# Designing a minibinder for a Bowservirus minor tail protein

The target is a minor tail protein from Bowservirus, possibly just one domain of it.

Target sequence: MIITGAFLAESVIGNDGKFYVWGGAVTEWGRPPGASVSIPLVLLLQAEPGDTTTSLPGELFTPDGSSHELRFDVLPAALEGTDVGWLSAGINLGPENPDGRYIILVGDVSLPVRLITRP

Our starting binder has 79 residues: SKKGKKTQFEDLMERFFTVRKIIKEYGAEEAVTIELSVTKGKWKLTLIVSKQYEDLAKKIASEVAKVYPDNEIEVKVIN

The two are predicted to dock like this:
């Protein structure tokens, strides 16, 4: 399974194997004090011959430079019987995650996002 | 003039922005993330919230259900 593209968005709207994006090019994400948030991520996918991939790896770099493993489930609906498709997933950040610059690494794509708590 | 028939895109956008308007009326724009989809005429809305906003999200979901009774609606709570 090849990740051919990735990006963050404010909202992802699915329609019969296609999608619409509202608020593309996300670089900042606001949250209320003490709240967990889920930042939408879209992955563009290409299946290889005989591909049985059900999970894709990623990494989340925190403001202090440490890293955490991410996993993205690849359900059959992501490809809908073709070898080209997409999925959306939520990058969950909770109160234990400080404000600051995060980096999501998935495939060959690096996605920075700044987490901001707003009263 | 067109026959008053909405395209699928126009219906999607109208529904999406109506849901956003309801969320804004509850002051919840930064607390709620929206997933909206339609597959073969079946609509699904997911409101993704922190635990502290679960009750608010359920009120929002109830208001959306009055406008769109054909929408399957889920409140998804994250840690």
């Amino acid at each position: 399974m090849i990740i051919t593209g990735a990006f963050l968005a404010e909202s992802v709207i699915g329609n019969d194997g296609k999608f619409y994006v509202w608020g593309g090019a996300v670089t900042e994400w606001g949250r209320p004090p003490g709240a967990s948030v889920s930042i939408p991520l879209v992955l563009l996918l290409q299946a290889e011959p005989g591909d049985t991939t059900t999970s894709l790896p990623g990494e989340l770099f925190t403001p202090d430079g440490s890293s955490h493993e991410l996993r993205f489930d690849v359900l059959p609906a992501a490809l809908e019987g073709t070898d080209v498709g997409w999925l959306s997933a939520g990058i969950n950040l909770g109160p234990e995650n400080p404000d600051g610059r995060y980096i999501i690494l998935v495939g060959d794509v690096s996605l920075p996002v700044r987490l901001i708590t707003r009263p | 003039s067109k026959k008053g028939k909405k395209t699928q895109f126009e219906d999607l956008m109208e529904r999406f922005f109506t849901v956003r308007k309801i969320i804004k009326e509850y002051g919840a724009e930064e607390a709620v993330t929206i997933e909206l989809s339609v597959t073969k005429g079946k609509w699904k809305l997911t409101l993704i919230v922190s635990k502290q906003y679960e009750d608010l999200a359920k009120k929002i979901a109830s208001e959306v259900a009055k406008v769109y009774p054909d929408n399957e609606i889920e409140v998804k709570v994250i840690n």

The target's site includes a strand from Glu10 to Asn15, nearby Tyr20 and Trp22, the stretch from Trp29 to Pro40, and Asn92 and Arg118. All structures and outcomes here are predictions, untested by experiment. Each step changes the incumbent, the best design so far, and is compared with it. Changed positions always belong to the binder.

## The first helix and the strands

Problem: Phe16 packs against the target's Ser11, Ile13 and Trp22, and Phe17 against Trp22. What do F16W and F17Y do?

Solution: Predicted binding is much weaker. Trp16 adds a hydrogen bond to Ser11, but Tyr17 only grazes Trp22 and the binder's Arg20 loses it. The larger rings may fit poorly.

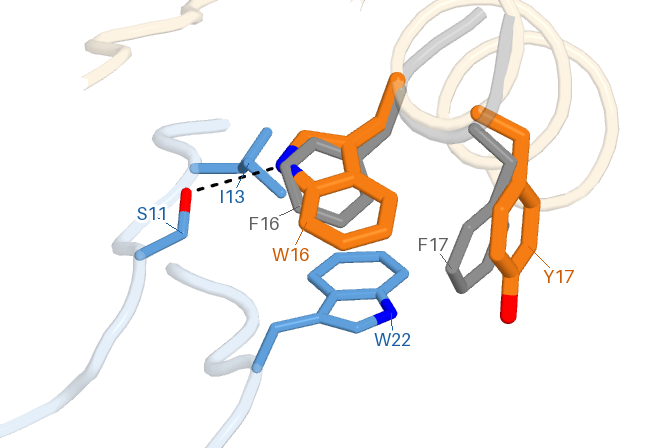
F16W and F17Y by the target's Ser11, Ile13 and Trp22, with old side chains gray, new ones orange and target residues blue. In every panel, a dashed line is a polar contact in that particular model; some don't hold up in repeat predictions, and the text doesn't count them.

Problem: Glu35 brushes the target's Val12, while Val38 makes backbone hydrogen bonds with Gly14 and Asp16 and packs against Asn15. How do E35M and V38A fare?

Solution: The modelled interface deteriorates. Met35 stays marginal, and Ala38 keeps the backbone bonds but loses Asn15, probably for lack of reach.

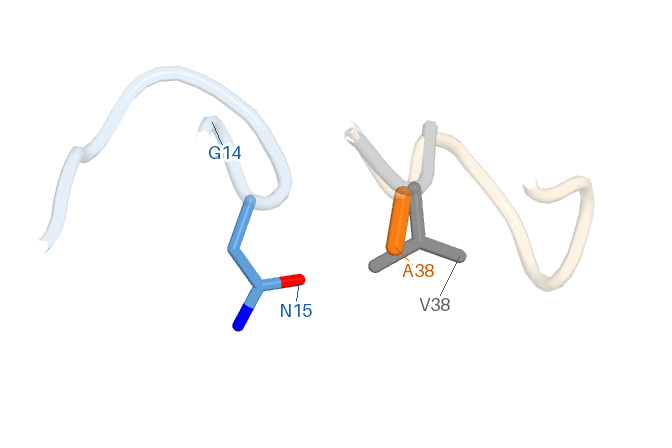
V38A beside the target's Gly14 and Asn15.

Problem: Ser50 sits against the target's Ala35 and hydrogen-bonds to Ser36's backbone. Ile78 covers Ser36, Val37, Ser38 and Asn92. What follows from S50Y and I78H?

Solution: The design is far less likely to bind, by the model, which finds no reliable placement for it. Either ring might crowd this patch.

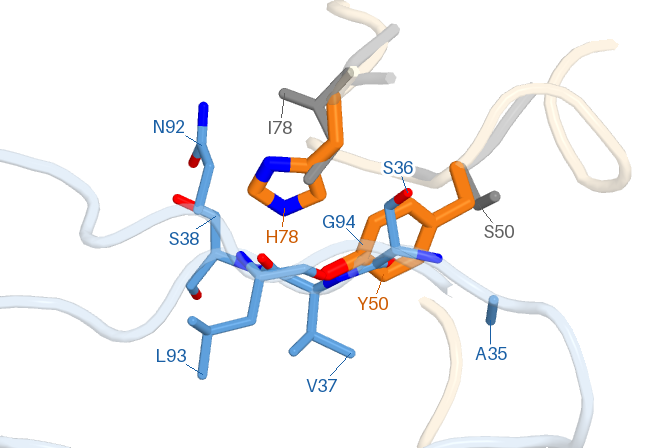
S50Y and I78H, laid onto the earlier pose, near the target's Ala35 to Ser38 and Asn92 to Gly94.

Problem: Phe16 and Arg20 both lean on the target's Trp22. What about F16Q and R20K?

Solution: Predicted affinity falls sharply. Gln16 hydrogen-bonds to Ser11 and still meets Ile13 and Trp22, but Lys20 finds no stable partner. A polar amide is probably a poor substitute on this hydrophobic surface.

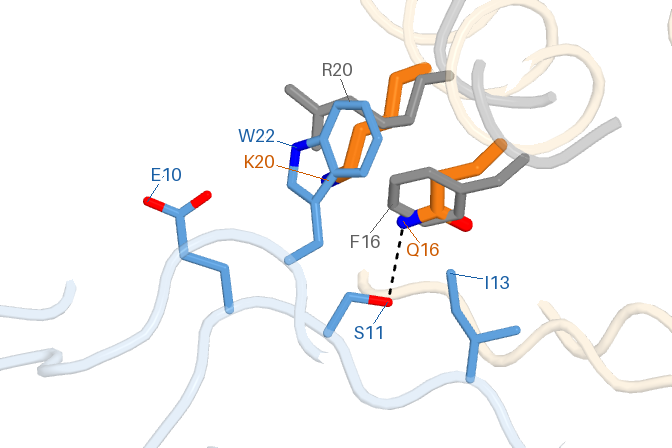
F16Q and R20K with the target's Glu10, Ser11, Ile13 and Trp22.

Problem: Lys40's backbone bonds to the target's Asp16, and Ile78 spans Ser36 to Ser38 and Asn92. Where do K40L and I78V lead?

Solution: The pair is predicted to be very harmful. Leu40 keeps the backbone bond, while Val78 loses Val37 and Ser38. Isoleucine's extra carbon may matter, though removing lysine's charge could too.

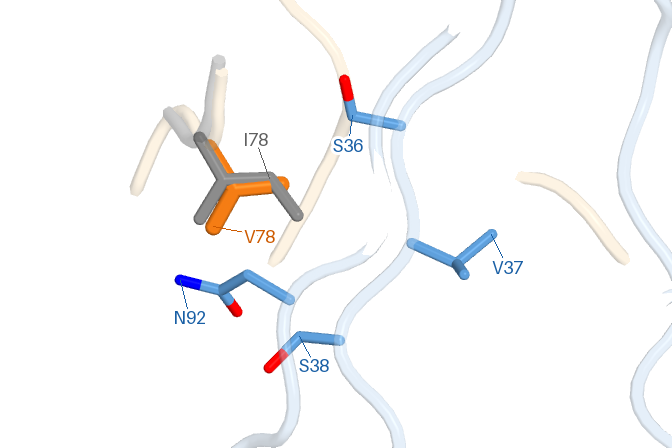
I78V against the target's Ser36, Val37, Ser38 and Asn92.

## The loop at position 30 and the helices

Problem: Glu30 touches the target's Gly30 and forms a salt bridge with Arg118. Ser62 has no lasting target contact. What do E30Y and S62E bring?

Solution: Together they are predicted to be harmless, with no real gain, so the incumbent stays. Tyr30 packs against Arg118, perhaps making up for the salt bridge, and Glu62 stays off the target.

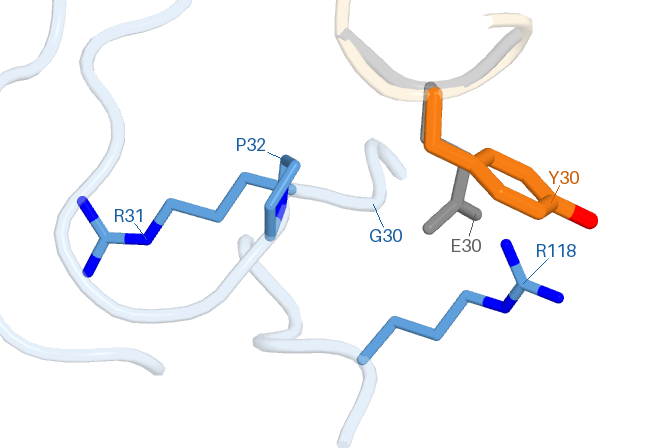
E30Y near the target's Gly30, Arg31, Pro32 and Arg118.

Problem: Arg20 rests on the target's Trp22, and Glu30 pairs with Arg118. How does the design take R20Y and E30R?

Solution: The modelled interface deteriorates badly. Tyr20 holds no contact, and Arg30 puts a positive charge near Arg118, which likely repels it.

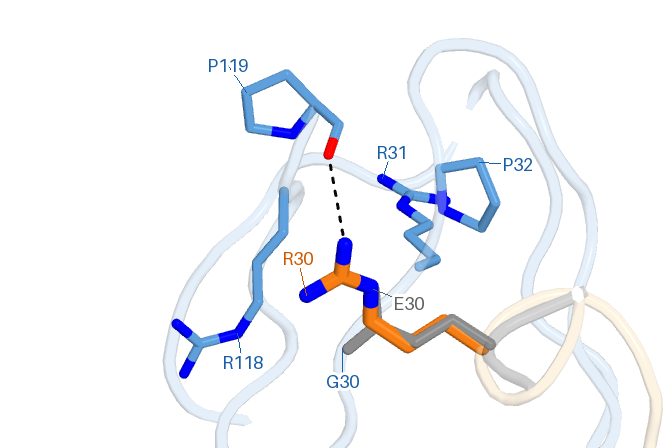
E30R among the target's Gly30 to Pro32, Arg118 and Pro119.

Problem: Phe17 packs against the target's Trp22, while Asn71 has no regular partner on the target. What happens with F17L and N71M?

Solution: Predicted binding is stronger, and this becomes the incumbent. Leu17 still meets Trp22, and Met71 stays clear of the target. Leucine may fit more comfortably, but the contacts do not explain the gain.

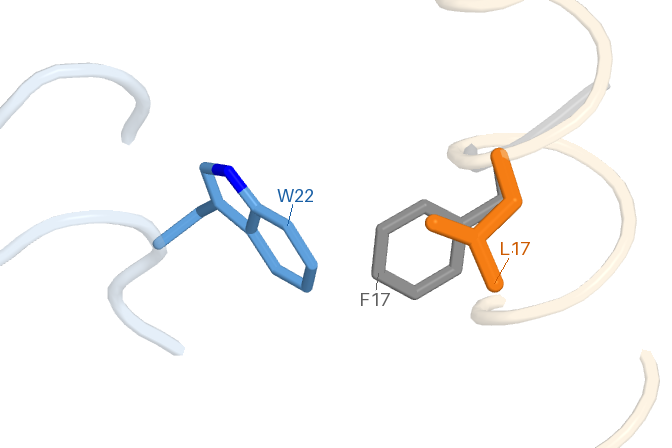
F17L next to the target's Trp22.

Problem: Phe16 covers the target's Ser11, Ile13 and Trp22, and Glu30 meets Gly30 and Arg118. What comes of F16V and E30R?

Solution: Predicted affinity drops steeply. Val16 loses Ser11, and Arg30 leaves Arg118 to lie against Gly30 and Pro32. A new salt bridge from the binder's Arg20 to the target's Glu10 apparently cannot cover these losses.

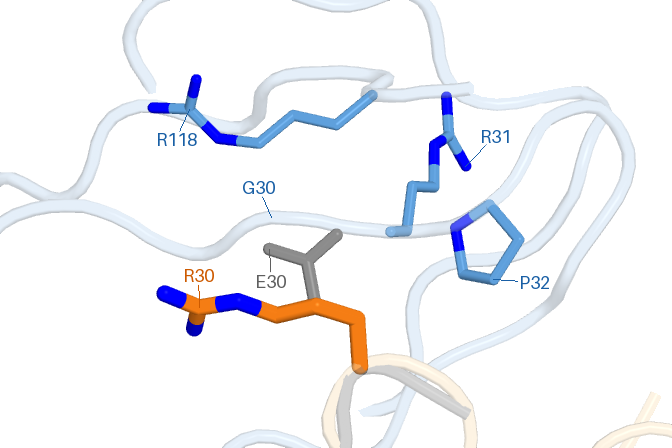
E30R with the target's Gly30, Arg31, Pro32 and Arg118.

## The paired strand and the surrounding contacts

Problem: Leu36 packs against the target's Ile13 and pairs its backbone with Gly14. Tyr53 touches Pro32. What is the effect of L36R and Y53F?

Solution: By the model, binding becomes far less likely, and no trustworthy pose emerges. A charge beside hydrophobic Ile13 is a plausible cause, although Tyr53's hydroxyl is also gone.

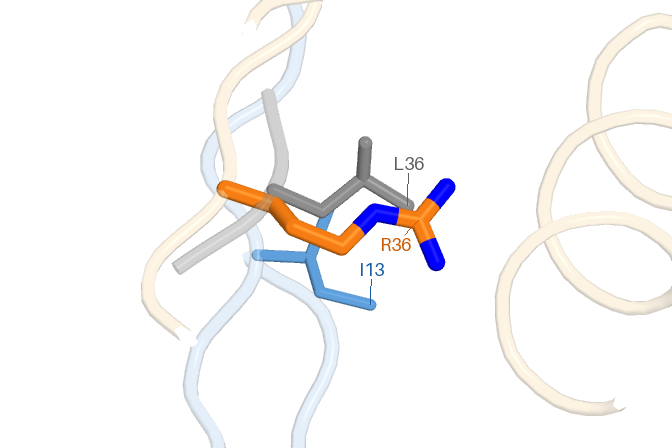
L36R beside the target's Ile13.

Problem: Glu30 still meets the target's Gly30 and Arg118, and Val67 makes no consistent target contact. What do E30Y and V67K give?

Solution: The modelled interface improves, and both changes are carried forward. Tyr30 lies against Arg118, as aromatic rings often do with arginine, while Lys67 stays off the target. E30Y was neutral alongside S62E, so Lys67 or the altered background may contribute.

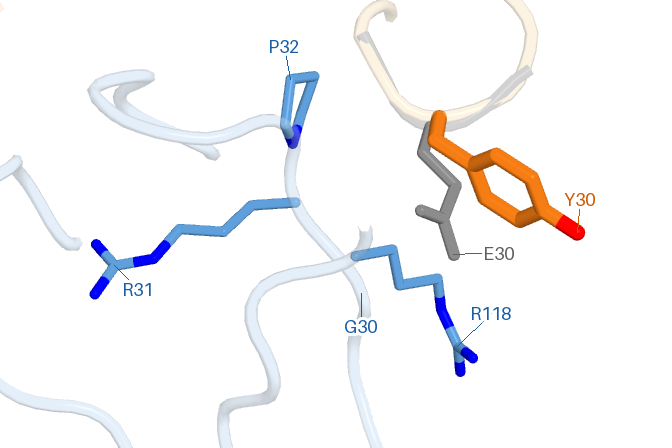
E30Y facing the target's Gly30, Arg31, Pro32 and Arg118.

Problem: Tyr53 rests on the target's Pro32, and Ile78 on Ser36 to Ser38 and Asn92. How do Y53T and I78A turn out?

Solution: Predicted binding weakens greatly, and the binder shifts. Thr53 only skims Ser36, Ala78 makes just a backbone bond to Asn92, and the binder's Tyr30 leaves Arg118. New hydrogen bonds elsewhere seem not to replace the lost packing.

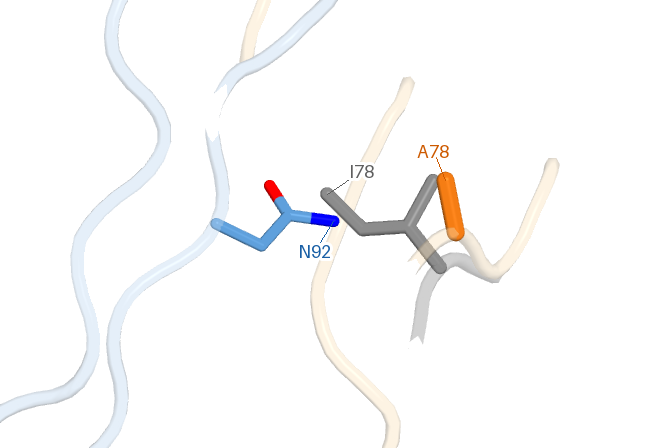
I78A by the target's Asn92, with the old binder laid onto the new pose.

Problem: Arg20 touches the target's Trp22, and Leu36 meets Ile13 and Gly14. What do R20F and L36W do?

Solution: They are predicted to be very harmful. Trp36 keeps leucine's contacts, but Phe20 loses Trp22 and the binder's Val38 loses Asn15. Tryptophan's bulk may disturb the strand.

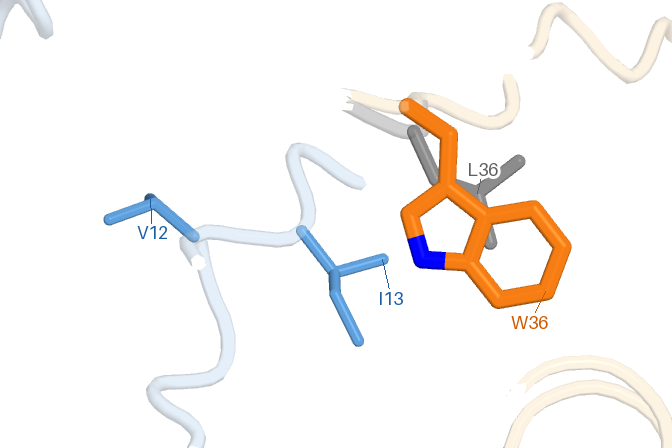
L36W alongside the target's Val12 and Ile13.

Problem: Leu12 nestles among the target's Ile13, Asn15 and Tyr20. Thr33 bonds to Ser38's backbone and touches Pro40. What about L12W and T33Q?

Solution: The design is much less likely to bind, by the model, and its position is uncertain. Both replacements are larger and may not fit.

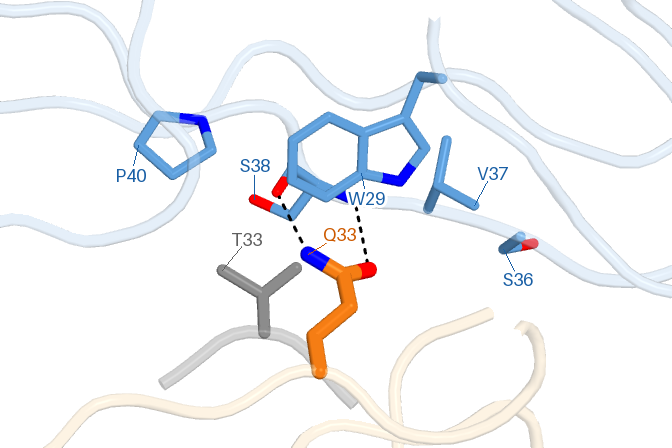
T33Q near the target's Trp29, Ser36 to Ser38 and Pro40.

Problem: Leu36 lies along the target's Ile13 and Gly14, and Gln52 now touches Ala35. Where do L36V and Q52L take us?

Solution: Predicted affinity rises, giving a new incumbent. Val36 keeps those contacts and adds backbone bonding to Val12, while Leu52 packs against Gly34. Valine's preference for strands may help the pairing, though either change could be responsible.

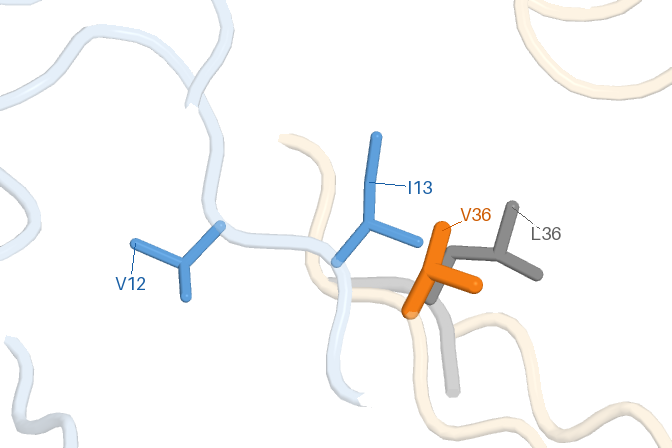
L36V alongside the target's Val12 and Ile13.

Problem: Phe16 packs against the target's Ser11, Ile13 and Trp22, and Lys40's backbone bonds to Asp16. How do F16M and K40R fare?

Solution: Predicted binding is weaker. Arg40 keeps the backbone bond, but Met16 loses Ser11 and the binder's Val38 loses Asn15. Flexible methionine probably fills the space less well than a flat ring.

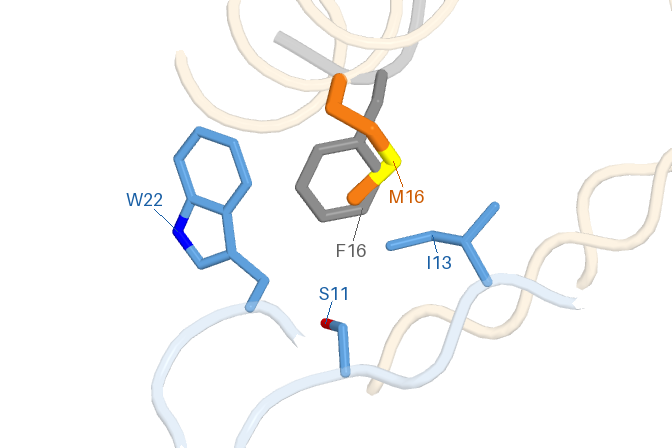
F16M with the target's Ser11, Ile13 and Trp22.

## The whole interface

The best design carries F17L, E30Y, L36V, Q52L, V67K and N71M. Its predicted binding is far stronger than at the start, and its interface is modelled with confidence.

Final sequence: SKKGKKTQFEDLMERFLTVRKIIKEYGAEYAVTIEVSVTKGKWKLTLIVSKLYEDLAKKIASEVAKKYPDMEIEVKVIN

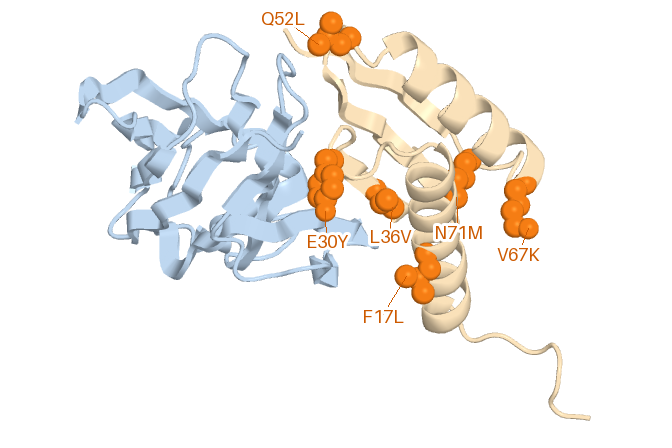
The final complex, target pale blue and binder pale orange, with side chains that differ from the start as orange spheres.

Because changes came in pairs, advice on any single position is an inference. The predictions favor a hydrophobic helix face over the target's Ile13, Tyr20 and Trp22, built from the binder's Phe9, Leu12, Met13, Phe16 and Leu17, with Arg20 beside Trp22. Every variant replacing Phe16 or Arg20 fares worse.

They also favor backbone pairing with the target's Val12, Gly14 and Asp16, supported by compact, branched valines at binder positions 36 and 38. Near the target's Arg118, binder position 30 suits tyrosine or glutamate. Along the target's Pro32 to Pro40, the favored binder has small, polar Thr33 and Ser50, with Leu52, Tyr53 and Ile78 supplying packing.

The predictions argue against arginine at binder position 30, charge or great bulk at 36, larger side chains at 12, 33 and 50, and smaller ones at 38 and 78.